Q: What surface of the target does this binder cover?

A: The target is 2-methylisocitrate lyase, and the 69-residue helical minibinder lies across a patch of hydrophobic strand residues and the loops and helices around them. The structures described here, like every gain, loss or lack of change, are computed rather than measured.

Q: The target sequence is: MLKQPGAIVLPGVYDALTAILAERAGFEVITHTGYGVAASLLGQPDVGLVCFKEMCDRVQSIARAVRIPVLADADTGYGNAINVYRTVKEYIRAGAAGLFIEDQVWPKRCGHLAGKQVISADEMVSKIRAAIDARDEEDPDFVVGARCDAIATHGFDEALRRAKLYSEAGADFIFIEAYEDVEQMKRAVEEIDKPLIVNLIEGGKTPILTAQQAEEIGFKLIAFPLTTLWATTKAVSEALRVLREEGSTEALMDKFVTWGEFNEIIGLPRIMEMEQRYKG

The starting binder is: SRPERIRKELKKLLRKFLKEKLKNGDFETFLEDLFELVDDFLEEIGRDVSINIKQITQQVVLRFIIEAN

In silico complex, binder last:
């Protein structure tokens, strides 16, 4: 278990149910991801197919389902700086506690897919400034992060240069995607004056670290964005295979939540109490 | 205004709580203690106010986490 003053571990969720499960597990902050939303909403890869409205509606569903803050993925801001200005205000109104935007060209690609491109650093700085202005106008406490995807396109030294510019532009935290080794991580922590988030993706390019190892390097936010998606996909696939092959789920009963447990998770007792209250 | 006064009071209460948790707290009970604090606050002010207590709480918590030393 991580110390609160040192670092925070946050899982990625993709809908209201996974958000509720993360809260019940004791996580103090959650994120949602374009990858998880594209997969769960469309059954498609994260390559710019999910639009602003779909992402924002998913943020709203997630934020309404839990009492813990949602740090929301806003992709590139869905256009230029003017679109970013709108995106920030709409994400605040949807109930997010913060967001981050990335410096990819739109349509974006998942950070671990080939063919990724980034916009100029100056254009990204303009987007960050628009995000900050929108935040200050709508809700000054809202958290704005900046994601840099330039390691894969331009190398670590350029990514670090961009991250410093994004920090100077006023981002509240910095998110460099796809570190190649621990030395890059240490350099980023040493040289950037803002809190850093690291993305730990099971099976991804970045070295697999424990949350404790990432905290010891100096990361403030330690994201596991795809754990819920991986777990759901594997468990559901196995359950469906058993049902298809055996015509029964009897072999899986010890691996299922019970009827009572699940209805507790989704608030049936609260609804039944409300029904009694309004009978008359 | 009453909504602005309530917003200020809630933020002050939350920041005090978070500073005390950082200093002395039992982190295993963080969410439990936070939700109790907010629920007690809501009972004191009534649930008919127009301000979004939940979102204010979430934003203060997130910002405190990213800015803590």
């Amino acid at each position: 278990m991580l110390k609160q003053p040192g670092a925070i571990v946050l899982p990625g969720v993709y809908d209201a149910l996974t958000a509720i499960l993360a809260e019940r597990a004791g996580f103090e902050v959650i994120t949602h991801t374009g990858y998880g939303v594209a997969a769960s909403l469309l059954g498609q890869p994260d390559v710019g197919l999910v639009c602003f409205k779909e992402m924002c509606d998913r943020v709203q569903s997630i934020a309404r389902a839990v009492r813990i803050p949602v740090l929301a993925d806003a992709d590139t801001g869905y256009g230029n700086a003017i679109n970013v200005y709108r995106t920030v205000k709409e994400y605040i109104r949807a109930g997010a506690a913060g967001l981050f935007i990335e410096d990819q060209v739109w349509p974006k690609r998942c950070g671990h897919l080939a063919g990724k491109q980034v916009i100029s650093a100056d254009e990204m700085v303009s987007k960050i400034r628009a995000a900050i202005d929108a935040r200050d106008e709508e809700d000054p406490d809202f958290v704005v992060g900046a994601r840099c995807d330039a390691i894969a396109t331009h190398g670590f030294d350029e990514a670090l240069r961009r991250a410093k510019l994004y920090s100077e532009a006023g981002a509240d935290f910095i998110f460099i995607e796809a570190y190649e080794d621990v030395e890059q991580m240490k350099r980023a922590v040493e040289e950037i004056d803002k809190p850093l988030i690291v993305n730990l993706i099971e099976g991804g390019k970045t070295p697999i670290l424990t949350a404790q190892q990432a905290e010891e390097i100096g990361f403030k936010l330690i994201a596991f964005p795809l754990t819920t998606l991986w777990a759901t996909t594997k468990a559901v696939s196995e359950a469906l295979r058993v049902l298809r092959e055996e015509g029964s789920t009897e072999a899986l009963m010890d691996k299922f939540v019970t009827w009572g447990e699940f209805n507790e998770i989704i608030g049936l007792p609260r609804i039944m109490e409300m029904e009694q209250r309004y009978k008359g | 205004s009453r909504p602005e006064r309530i917003r200020k009071e809630l933020k002050k209460l939350l920041r005090k709580f978070l500073k005390e948790k950082l200093k002395n707290g039992d982190f295993e009970t963080f969410l439990e203690d936070l939700f109790e604090l907010v629920d007690d606050f809501l009972e004191e002010i009534g649930r008919d106010v127009s301000i979004n207590i939940k979102q204010i709480t979430q934003q203060v918590v997130l910002r405190f986490i990213i800015e803590a030393n």

What happens when the binder takes Arg7Leu and Arg63Ala?

A: This mutant scores below the start. Binder Arg63, in helix 3, forms a salt bridge with target Asp172, hydrogen-bonds to the backbone of Asp141 and Phe142, and rests against Val143. Alanine only grazes Val143. Binder position 7, in helix 1, has no stable contact either way, so the lost arginine network at 63 is the likelier cause.

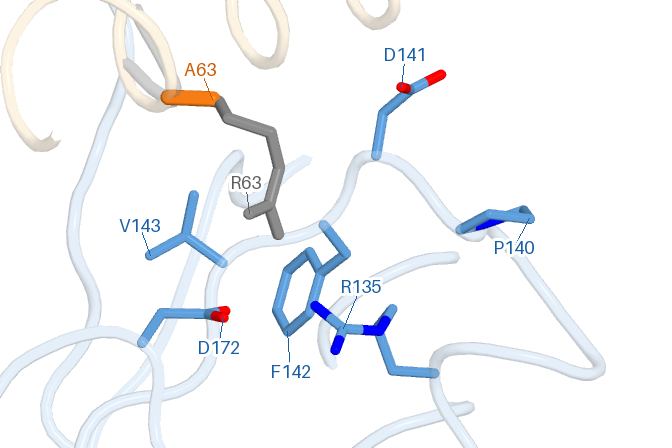
Arg63Ala, with the old side chain gray, the new one orange, and target residues including Asp141, Val143 and Asp172 blue. Each close-up shows one of several predicted models, with close polar atoms joined by dashes; the text counts only contacts that most of the models share.

Q: What about Phe27Ser with Arg63His?

A: The pair is predicted to be damaging. Histidine keeps the hydrogen bond to target Asp141 and touches Val143, but loses Phe142 and Asp172, plausibly because it is shorter and mostly uncharged. In the loop before binder helix 2, Ser27 trades packing against target Gln4 for a hydrogen bond to the Leu2 backbone.

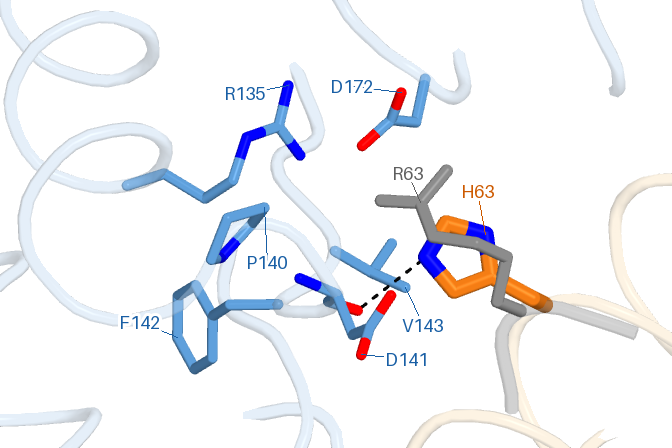
Arg63His beside target Asp141, Phe142, Val143 and Asp172.

Q: And Phe27Leu with Val38Thr?

A: By the model, this mutant is less likely to bind than the start. Thr38, in binder helix 2, gains a hydrogen bond to target Arg67, but Leu27 only brushes target Leu2 and Lys3. Nearby, binder Glu28 and Leu31 lose contact with target Met1 and Glu28, respectively. Looser packing may outweigh the new bond.

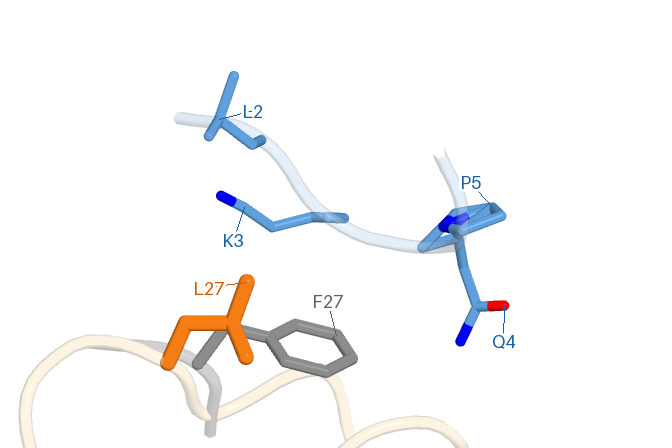
Phe27Leu with target Leu2, Lys3, Gln4 and Pro5.

Q: How do Leu22Lys and Phe35Tyr fare?

A: They score above the start, and both are carried forward in the best design so far. Leu22, in binder helix 1, lies against target Pro5, and Phe35, in helix 2, against target Arg67, yet neither replacement holds a stable contact. Elsewhere, binder Lys11 gains a salt bridge to target Asp139 and binder Val61 meets target Pro69, while some packing near the target's N-terminus goes. The contacts at the substituted positions do not explain the gain.

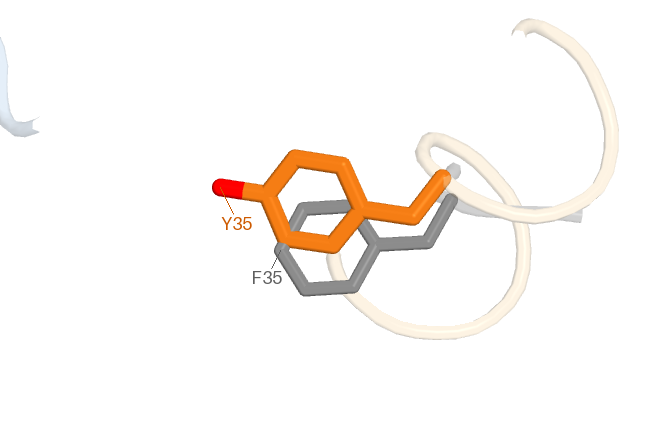
Phe35Tyr, with the old binder laid onto the new pose and no target residue near enough to draw.

Q: What do Lys11Gln and Asn69Leu do to that design?

A: They are predicted to be damaging. Leu69, at the binder's tip, packs against target Lys220 and Leu221, where asparagine makes only glancing contacts, and the pose shifts. In helix 1, Gln11 replaces salt bridges to target Asp139 and Asp141 with a hydrogen bond to Asp141, and binder Arg15 loses its bridge too. This acidic loop probably prefers a positive partner.

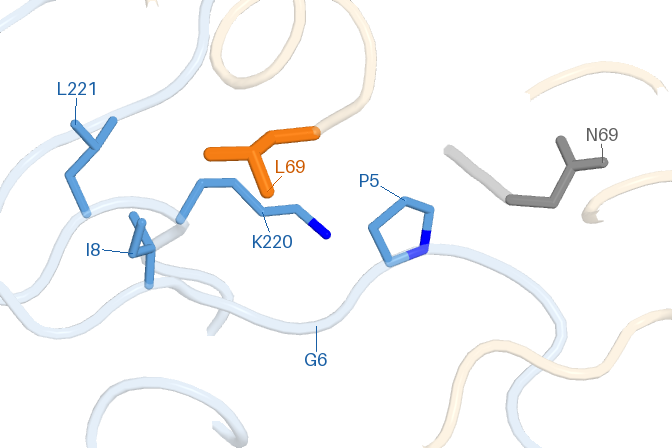
Asn69Leu near target Pro5, Ile8, Lys220 and Leu221, with the old binder laid onto the new pose.

Q: What about Gly25Ser and Asp26Asn?

A: The mutant scores below the best design so far. In this binder loop, Ser25 loses glycine's faint contact with target Lys3 to Pro5, and position 26 moves from target Lys3 to Gln4. The loop may need glycine's flexibility or a negative charge near the lysine, but the pair cannot separate these ideas.

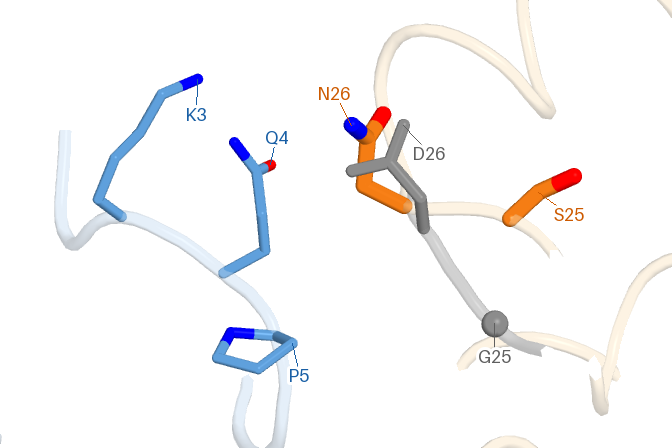
Gly25Ser and Asp26Asn beside target Lys3, Gln4 and Pro5.

Q: And Asp26Ala with Arg63Gln?

A: This mutant is far less likely to bind, by the model. It has no reliable pose, so its contacts are unknown. It removes the aspartate beside target Lys3 and the charge that pairs with target Asp172, and either loss could matter.

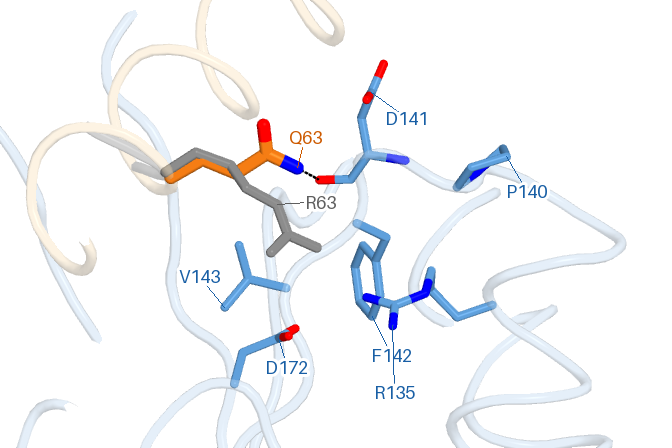
Arg63Gln with target Arg135, Asp141, Phe142 and Asp172.

Q: What if Asp26Ala comes with Asn69Thr?

A: That scores far below the best design so far. Ala26 loses target Lys3, while Thr69, like asparagine, only skims target Gln4 and Lys220. Binder Ile65 also parts from target Val29 and Leu221. Every mutant replacing Asp26 has fallen back, which suggests that it matters, although it never changes alone.

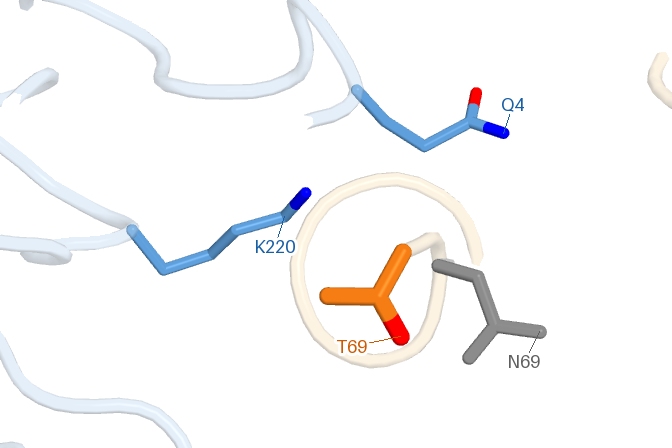
Asn69Thr near target Gln4 and Lys220.

Q: How about Gln59Ile and Glu67Asp?

A: These helix 3 substitutions are predicted to be tolerated, scoring about level, and the mutant is not kept. Ile59 gives up a hydrogen bond to target Asp139 but packs against it, and still against Ala97, Asp141 and Phe142, so that bond seems dispensable. Glu67 sits near the like charge of target Asp172, whereas Asp67 has no lasting contact.

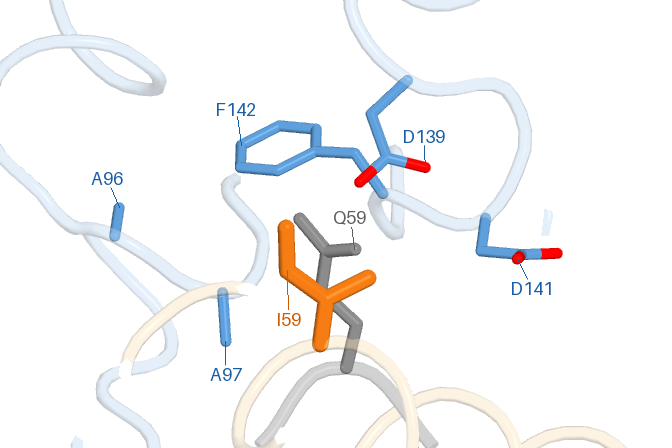
Gln59Ile among target Ala97, Asp139, Asp141 and Phe142.

Q: What follows from Gln58Gly and Ala68Phe?

A: They are predicted to be severely damaging, and no dependable pose emerges. Binder Gln58 hydrogen-bonds to the backbone of target Arg67 and Ile68 and lies against Pro69. Glycine removes that side chain and tends to weaken helices. Binder Ala68 sits by target Pro5 and Lys220, where a phenyl ring may not fit.

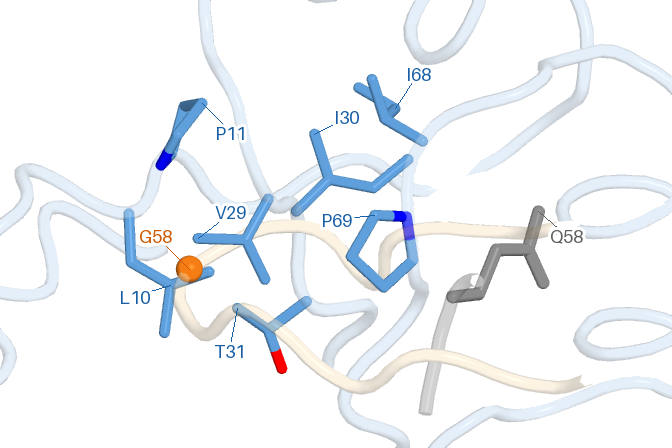
Gln58Gly near target Val29, Ile68 and Pro69, with the mutant laid onto the earlier design's pose.

Q: And Lys54Gly with Arg63Met?

A: This mutant scores far below the best design so far and cannot be placed with confidence. Lys54, in binder helix 3, donates hydrogen bonds to the backbone of target Ala63 and Val66, which glycine has no side chain to reach. Methionine is long but lacks arginine's charge and donors. Two polar anchors probably go at once.

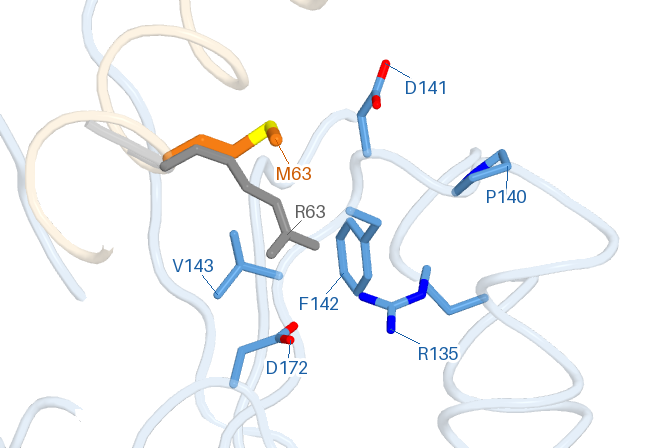
Arg63Met with target Asp141, Phe142, Val143 and Asp172.

Q: What about Ile65Val and Ile66Tyr?

A: By the model, binding becomes far less likely, again with no trustworthy pose. Late in binder helix 3, Ile65 covers target Ile8, Val29 and Leu221, and Ile66 covers target Val143, Pro195 and Leu221. Valine may underfill this hydrophobic surface, tyrosine may crowd it, or both.

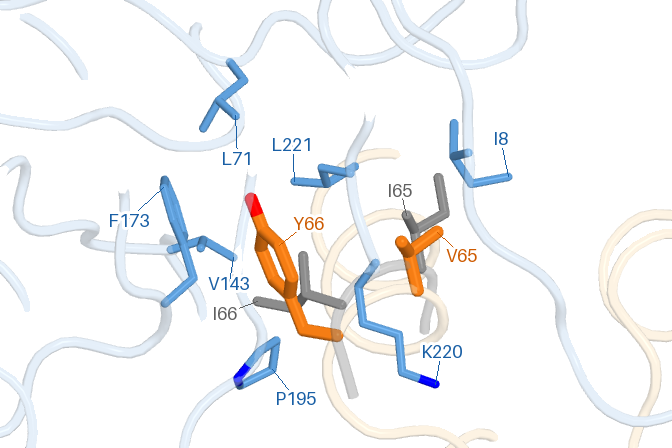
Ile65Val and Ile66Tyr with target Ile8, Val143, Pro195 and Leu221.

Q: How do Phe27Tyr and Gln59Ile fare?

A: The pair is predicted to be advantageous, and both join the best design so far. Tyr27 lies against target Leu2, Gln4 and Pro5, whereas Phe27 touches target Glu28. Ile59 again swaps its position's hydrogen bond for packing, and binder Tyr35 and Asp39 engage target Arg67, the latter through a salt bridge. Better seating of the loop and helix 2 may help, but neither substitution is tested alone.

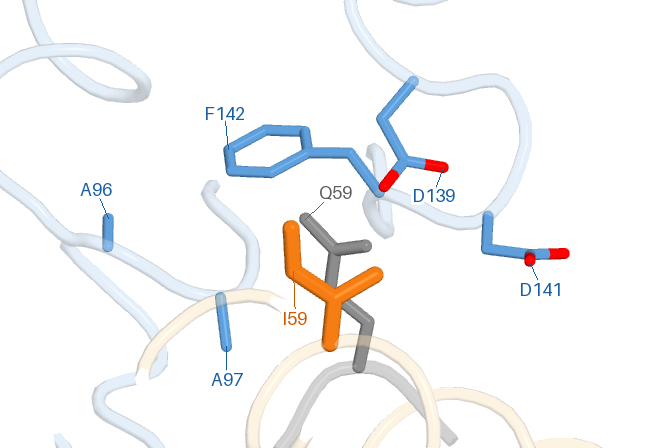
Gln59Ile against target Ala96, Ala97, Asp139, Asp141 and Phe142.

Q: And Tyr27Phe with Tyr35Phe?

A: The mutant scores about the same, so the tyrosines stay. Phe27 keeps the same target partners and adds Lys3. Phe35 loses tyrosine's hydrogen bond to target Glu23 and its contact with Arg67, meeting target Glu28 instead. Neither hydroxyl appears essential here.

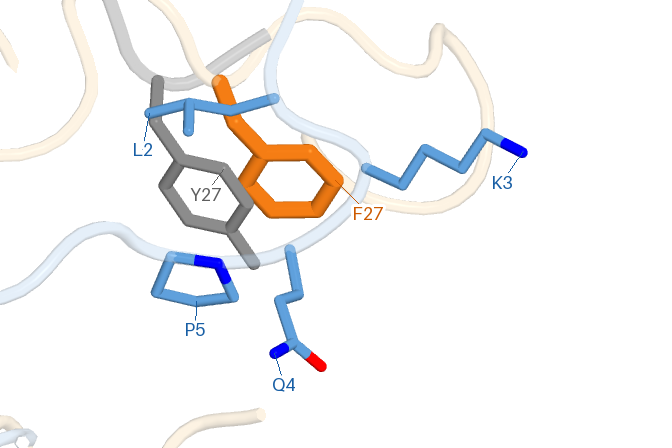
Tyr27Phe beside target Leu2 to Pro5, with the old binder laid onto the new pose.

Q: Which design is best overall?

A: The one carrying Leu22Lys, Phe27Tyr, Phe35Tyr and Gln59Ile, which scores far above the start and has a confidently predicted interface. Its sequence is: SRPERIRKELKKLLRKFLKEKKKNGDYETFLEDLYELVDDFLEEIGRDVSINIKQITQIVVLRFIIEAN

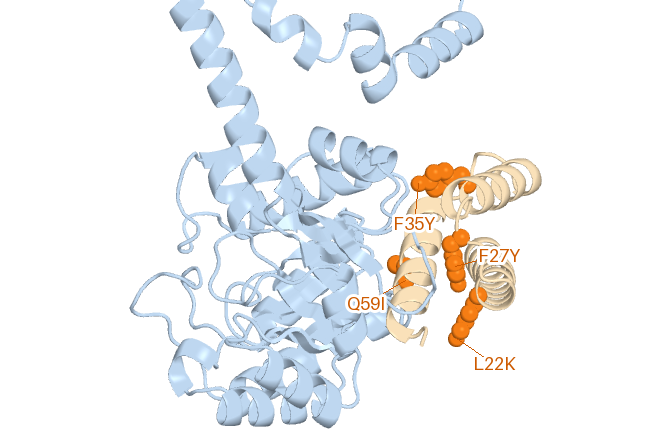
The final complex, with the target pale blue, the binder pale orange and side chains that differ from the start as orange spheres.

Q: What does this target want from a binder?

A: The predictions favor an interface carried by binder helix 3. Aliphatic Leu62, Ile65 and Ile66 cover the hydrophobic patch, with isoleucine also fitting at 59. Lys54, Gln55 and Gln58 supply hydrogen bonds to the target backbone, and Arg63 reaches both backbone and target Asp172. Around that helix, they favor positive binder residues at 11 and 15 facing target Asp139 and Asp141, Gly25 and Asp26 in the binder loop, and aromatic rings at 27 and 35.

Because the substitutions come in pairs, individual preferences are inferences. The predictions argue against replacing binder Arg63 or Asp26, neutralizing Lys11, cutting polar anchors down to glycine, or putting bulky rings at 66 and 68.